Q: What is the target, and where does the binder sit?

A: It is a Fur family transcriptional regulator from Bacillota, possibly just one domain. The binder, a nanobody, sits against helices near its N-terminus and neighboring loops. All structures and binding outcomes here are computed predictions rather than measurements.

Q: I number each chain sequentially, without an antibody scheme.

The target is: MKRNTIQRQLVIAAVRFLADHPTADEVYERITMEYPDISKGTVYRNLNSLVESGLLNKVSVPSGADRFDHMLTKHYHIKCSHCGKFMNVENMDYMEDLDEKVAAVTGFKMQSHDIVFNGLCPDCQKLEAKEAQ

The starting binder is: QLQLVETGGGLVKPGGSLRLSCVVSGFTGDVLYDAWVRQAPGKELEWVSDIFPLLGKTYYADSVKGRFTISTDNAKNTLYLQMSSLKPEDTAVYYCARVTEDGDILSRYWGQGTQVTVSS

Backbone model:
Amino acid sequence: MKRNTIQRQLVIAAVRFLADHPTADEVYERITMEYPDISKGTVYRNLNSLVESGLLNKVSVPSGADRFDHMLTKHYHIKCSHCGKFMNVENMDYMEDLDEKVAAVTGFKMQSHDIVFNGLCPDCQKLEAKEAQ
Amino acid sequence: QLQLVETGGGLVKPGGSLRLSCVVSGFTGDVLYDAWVRQAPGKELEWVSDIFPLLGKTYYADSVKGRFTISTDNAKNTLYLQMSSLKPEDTAVYYCARVTEDGDILSRYWGQGTQVTVSS
Repeated sequence: MKRNTIQRQLVIAAVRFLADHPTADEVYERITMEYPDISKGTVYRNLNSLVESGLLNKVSVPSGADRFDHMLTKHYHIKCSHCGKFMNVENMDYMEDLDEKVAAVTGFKMQSHDIVFNGLCPDCQKLEAKEAQ
Repeated sequence: QLQLVETGGGLVKPGGSLRLSCVVSGFTGDVLYDAWVRQAPGKELEWVSDIFPLLGKTYYADSVKGRFTISTDNAKNTLYLQMSSLKPEDTAVYYCARVTEDGDILSRYWGQGTQVTVSS
């Protein structure tokens, strides 16, 4: 039984428990509820190591802290420009051929891509409709 | 080589139960966690449940919480998913996965999947 394996389980389990695309600080706060002696440095190092190993995804959020995603299947995200709601794009195929198209026009050897869409969530749309009336 | 084989899928009526099994062979190293993931027709992969052996903790997607139970039998090297109160929306191919650690090398392994169909 390795100490690093326990620390990695704590970090992954916290990301899964929070389920809401947590920030690194939210992961740290969740773990310290049961394991108060764990350092921020340990949590952040494990988050980054798990991302580097492909077991978590890090999502860069415009105008916000990076978030961590336990779901490893390739998918896209959307953020509400008004309220900041952040969610997966459901029922949309990942565009596997986009990397090939970008390579063809840039000459890069592609590794991956991500897309975070910006829009207005249904709740905020309802608020705008009420204000216009 | 490490292999995961799912069994226990089939056709079941709404409200019914199934138990999926995932037999792991050829394993070496430490288990970081085991998981069940499913894919409904025309949909993305959906995480269902994780089990973390050193913590002794389990987690579930909201869509299955209270109806599904993940467990392991280390003597048989088998991961289980007990499914009850099944609904048509549970219809999917179910995959088991194992994440292992060997030194600094982390590896994820998938089974081939087993079909679960919930229909009248």

True or false: with leucine 106 to lysine and arginine 108 to asparagine, both in CDR3, the binder is expected to bind less well.

A: False; predicted binding is about the same. Leu106 leans on the target's Arg8, Ser53 and Leu55, and Arg108 on its Leu72. Neither replacement keeps a steady contact, so these interactions seem dispensable here. The starting design remains the incumbent, the best so far.

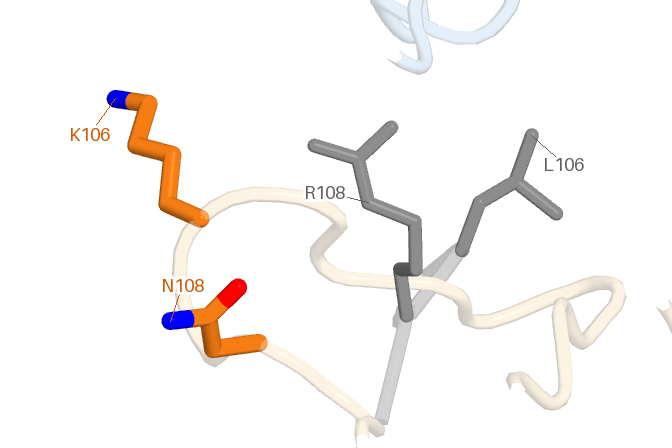
Leucine 106 to lysine and arginine 108 to asparagine are overlaid, old side chains gray and new orange, with no target residue (blue elsewhere) near enough to draw. The close-ups each come from a single predicted structure, whose polar contacts are dashed; the text follows the consensus of the predictions, so the two can differ.

Q: Is aspartate 50 to lysine with arginine 108 to histidine worth synthesizing, judging by predicted binding?

A: No, it is expected to bind far worse, and no reliable pose emerges. Asp50 in CDR2 grazes target Arg16, so lysine may bring charge repulsion, though the histidine could also contribute.

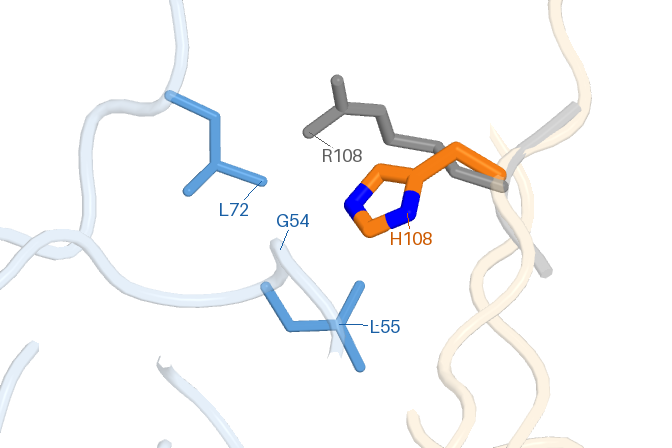
Arginine 108 to histidine is laid onto the earlier pose beside target Gly54, Leu55 and Leu72.

Q: After leucine 54 to methionine and leucine 106 to lysine, does modeled binding go down?

A: No, it stays level in the prediction. Methionine, also hydrophobic, keeps this CDR2 position against target Thr5, Ile6 and Gln9, trading Met1 for Asn4. Binder Lys106 again finds no steady partner.

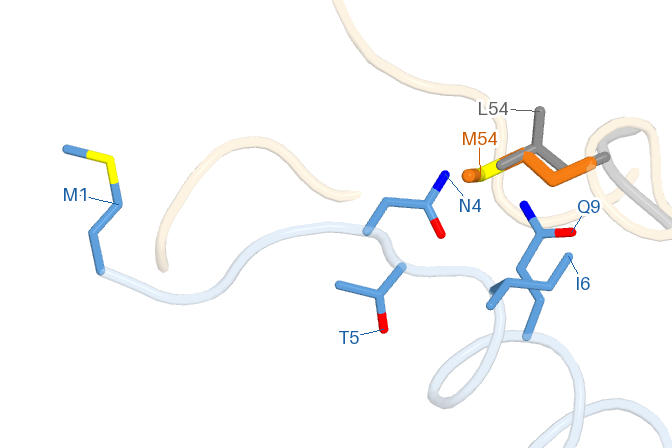
Leucine 54 to methionine appears with target Met1, Asn4, Thr5, Ile6 and Gln9.

Q: Does leucine 54 to glutamate with lysine 57 to arginine improve predicted binding?

A: No, modeled binding stays about the same. Glu54 touches less of the target but retains Ile6 and its own backbone hydrogen bond to Gln9. Arg57, still positive, preserves the salt bridge to target Glu34.

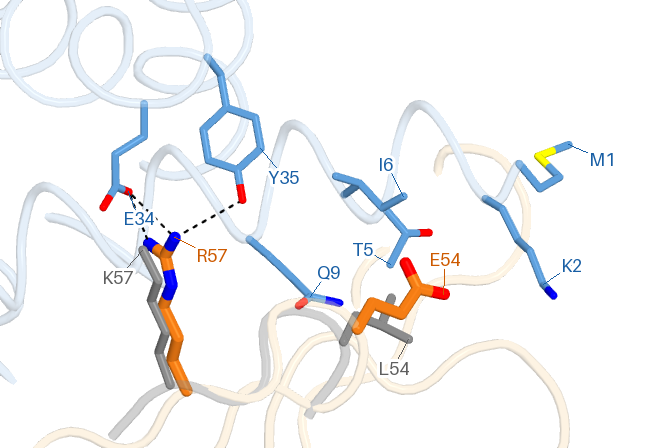
Leucine 54 to glutamate and lysine 57 to arginine appear with target Ile6, Gln9 and Glu34.

Q: True or false: phenylalanine 52 to histidine with leucine 55 to valine weakens computed binding.

A: True, it is predicted to bind less well. In the incumbent's CDR2, Phe52 covers target Gln9, Ile12 and Ala13, while Leu55 meets target Gln9 and Leu10. A polar ring and a shorter side chain may cover this largely hydrophobic patch poorly, but the new pose is uncertain.

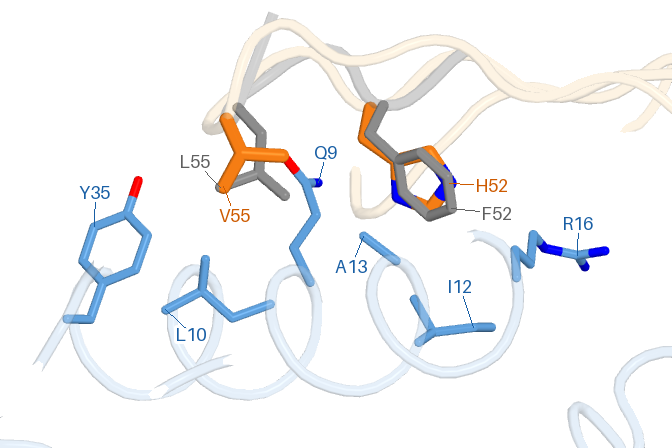
Phenylalanine 52 to histidine and leucine 55 to valine appear with target Gln9, Leu10, Ile12 and Ala13.

Q: Is leucine 54 to aspartate with aspartate 104 to glycine worth making?

A: Likely yes; predicted binding improves, making this the incumbent. Asp54 forms a salt bridge with target Lys2 and a hydrogen bond with Gln9, although backbone bonds to Gln9 disappear. In CDR3, Asp104 only brushes target Arg8, and glycine has no steady contact. Either mutation could carry the gain.

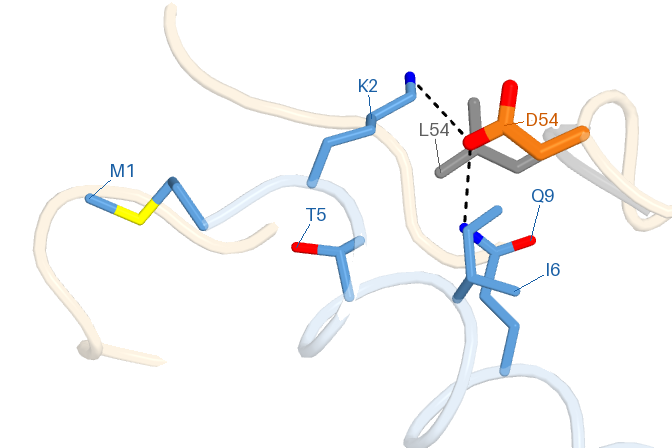
Leucine 54 to aspartate appears with target Lys2, Ile6 and Gln9.

Q: Does predicted binding drop after valine 31 to tyrosine and tyrosine 33 to leucine, in CDR1?

A: No, it is expected to hold level. Position 31 skims the target either way, and Leu33 keeps the hydrophobic contact with target Ile12. A new salt bridge from binder Asp30 to target Lys2 brings no evident net benefit.

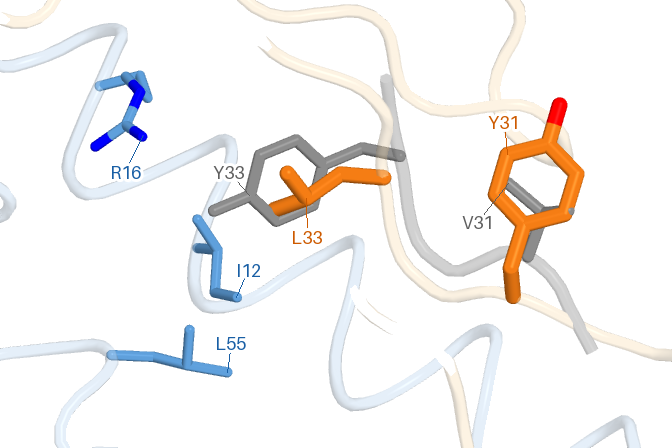
Valine 31 to tyrosine and tyrosine 33 to leucine appear with target Ile12, Arg16 and Leu55.

Q: Do aspartate 54 to tyrosine and leucine 55 to tryptophan help?

A: No, computed binding is worse. Trp55 reaches target Ile6, Leu10 and Tyr35, but Tyr54 loses the Lys2 salt bridge and the side-chain hydrogen bond to Gln9. Neither ring rests against target Gln9, suggesting that bulk fits poorly around it.

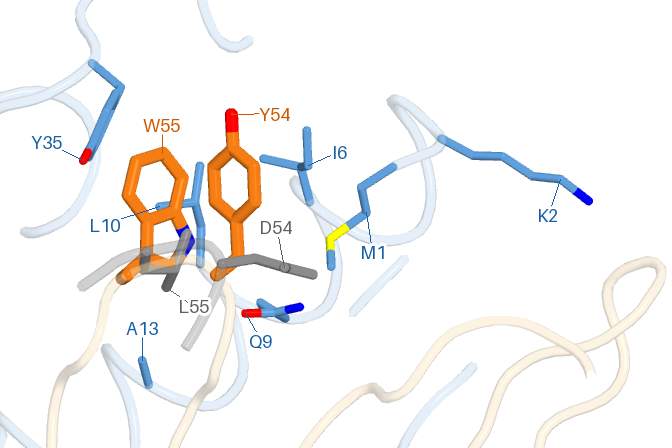
Aspartate 54 to tyrosine and leucine 55 to tryptophan appear with target Lys2, Ile6, Gln9, Leu10 and Tyr35.

Q: True or false: with leucine 32 to isoleucine and aspartate 102 to serine, the binder falls behind the incumbent.

A: False; it is predicted to bind better and becomes the incumbent. Ile32 keeps target Thr5 and Arg8 but leaves Gln9, which gains contact with binder Pro53 and a backbone hydrogen bond from Asp54. Position 102 in CDR3 has no steady partner before or after. The contacts do not clearly explain this round.

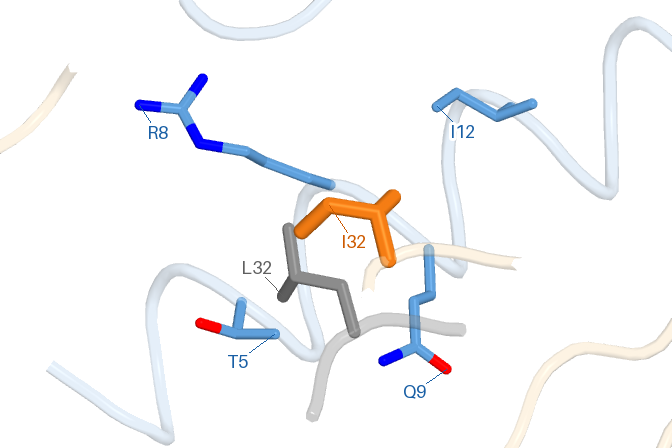
Leucine 32 to isoleucine appears with target Thr5, Arg8, Gln9 and Ile12.

Q: Would valine 99 to isoleucine with arginine 108 to glycine merit synthesis?

A: No, it is expected to bind far worse. Both incumbent residues now rest on target Leu55, and the variant cannot be placed reliably. Isoleucine may crowd that spot, or glycine may loosen CDR3.

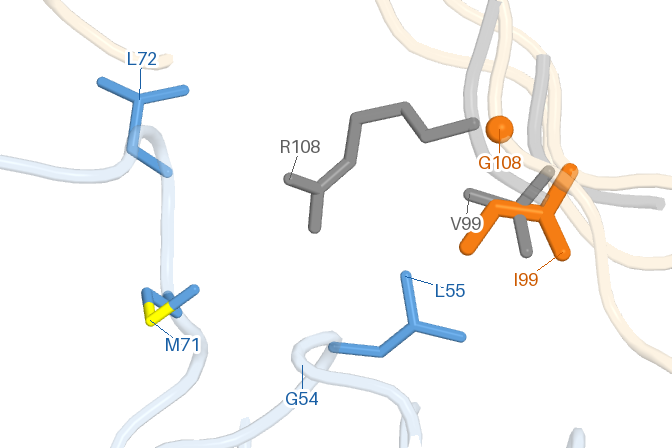
Valine 99 to isoleucine and arginine 108 to glycine are laid onto the earlier pose beside target Leu55 and Leu72.

Q: After aspartate 50 to glutamate and valine 99 to alanine, does modeled binding fall?

A: No, predicted binding rises, and both mutations carry forward. Glu50 keeps the salt bridge that Asp50 now makes with target Arg16 and adds a hydrogen bond to His70, plausibly through its longer reach. Ala99 still touches target Leu55. Their separate contributions are unknown.

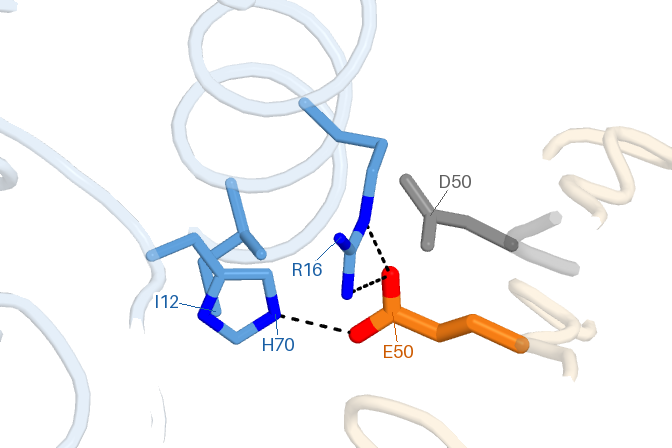
Aspartate 50 to glutamate appears with target Ile12, Arg16 and His70.

Q: Does isoleucine 32 to lysine with phenylalanine 52 to glutamine improve predicted binding?

A: No, modeled binding is far worse, with no dependable pose. Lysine would put positive charge near target Arg8, while glutamine removes the ring covering target Ile12 and Ala13. Either could hurt.

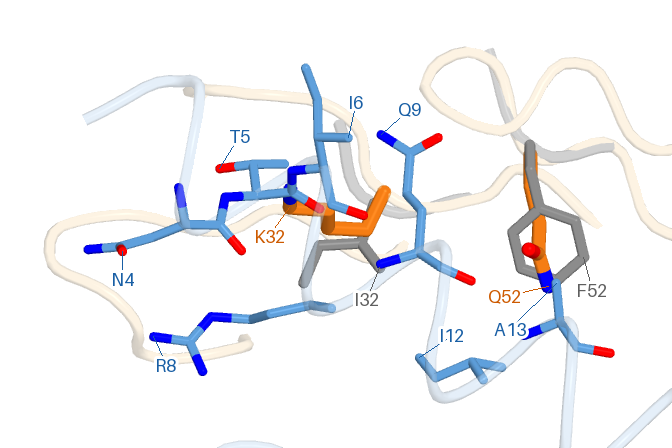
Isoleucine 32 to lysine and phenylalanine 52 to glutamine are laid onto the earlier pose beside target Arg8, Gln9, Ile12 and Ala13.

Q: True or false: aspartate 54 to asparagine with leucine 106 to valine lowers computed affinity.

A: False; it is predicted to bind about as well, so the incumbent stays. Asn54 loses the salt bridge to target Lys2 but keeps the hydrogen bonds to Gln9, suggesting the charge is not essential. Val106 still meets target Arg8 and Ser53.

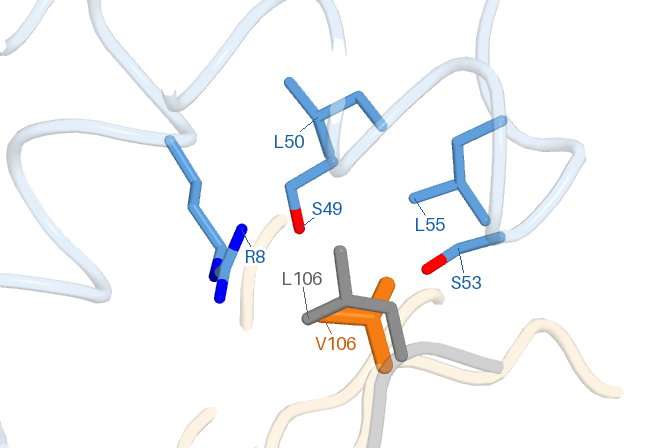
Leucine 106 to valine appears with target Arg8, Ser49, Leu50, Ser53 and Leu55.

Q: Is aspartate 30 to glutamine with glutamate 50 to tryptophan worth synthesizing?

A: No, it is predicted to bind far worse. The binder shifts pose: Gln30 trades target Thr5 for Met1, and Trp50 leaves target Arg16 and His70 for Met33, Glu34 and Pro36. A bulky neutral ring may be unable to replace glutamate's polar contacts.

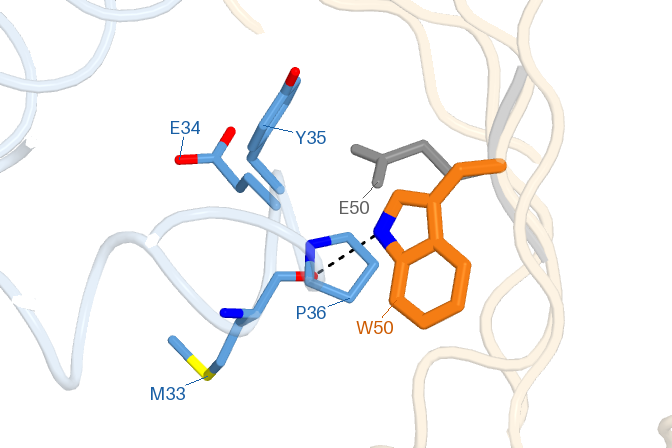
Glutamate 50 to tryptophan appears with the old binder laid onto the new pose, beside target Met33, Glu34, Tyr35 and Pro36.

Q: Does computed binding decline after glutamate 101 to glutamine and arginine 108 to tyrosine?

A: Yes, predicted binding falls sharply, leaving no trustworthy pose. Glu101 hydrogen-bonds to target Thr5 and pairs with Arg8. Neutral glutamine cannot keep that salt bridge, although tyrosine near target Leu55 may share the blame.

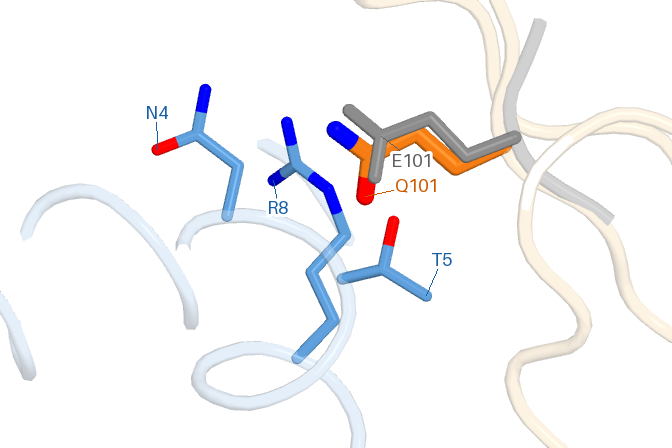
Glutamate 101 to glutamine is laid onto the earlier pose beside target Asn4, Thr5 and Arg8.

Q: Are phenylalanine 52 to glutamine and glutamate 101 to tyrosine expected to make it bind better?

A: No, computed binding is far worse, and the pose is unresolved. Losing both the ring over target Ile12 and the charge facing target Arg8 is a plausible cause.

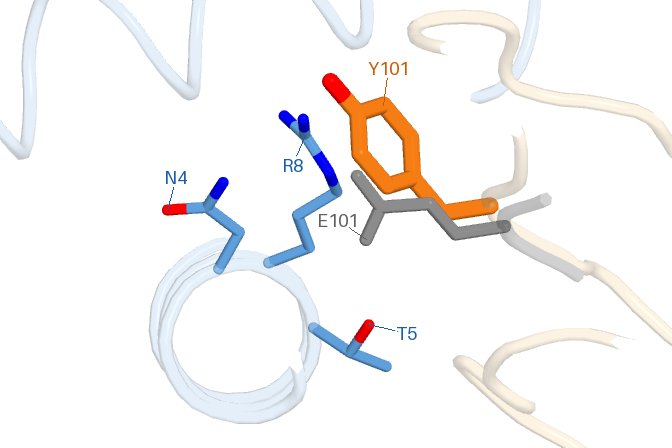
Glutamate 101 to tyrosine is laid onto the earlier pose beside target Asn4, Thr5 and Arg8.

Q: Which design is best overall?

A: The incumbent carrying Ile32, Glu50, Asp54, Ala99, Ser102 and Gly104, which has a confident modeled interface and is predicted to bind far better than the start.

Its sequence is: QLQLVETGGGLVKPGGSLRLSCVVSGFTGDVIYDAWVRQAPGKELEWVSEIFPDLGKTYYADSVKGRFTISTDNAKNTLYLQMSSLKPEDTAVYYCARATESGGILSRYWGQGTQVTVSS

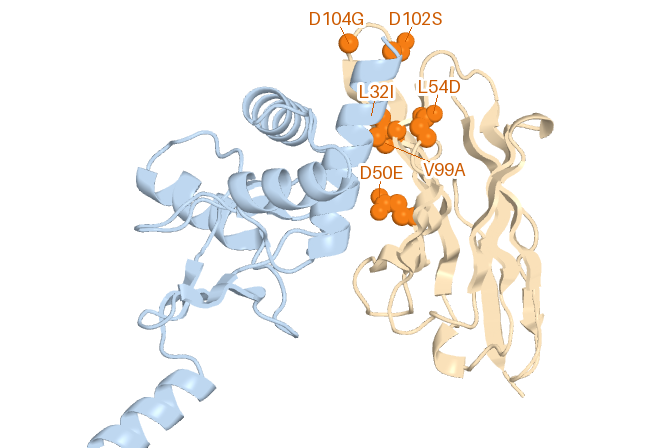
The whole complex shows the target pale blue, the binder pale orange and the mutated side chains as orange spheres.

Q: What does this target want from a binder?

A: The predictions favor acidic side chains at binder positions 50 and 101, facing target Arg16 and Arg8. They favor hydrophobic Phe52 and Leu55 over the target helix from Gln9 to Ala13, a compact hydrogen-bonding residue at 54 for target Gln9, an aliphatic residue at 32 and a small one at 99. Binder positions 31, 33 and 106 look more tolerant.

Because mutations come in pairs, these preferences are inferences. The predictions argue against positive charge at 32 or 50, polar replacements at 52, large rings at 50 or at 54 and 55 together, and removing the negative charge at 101.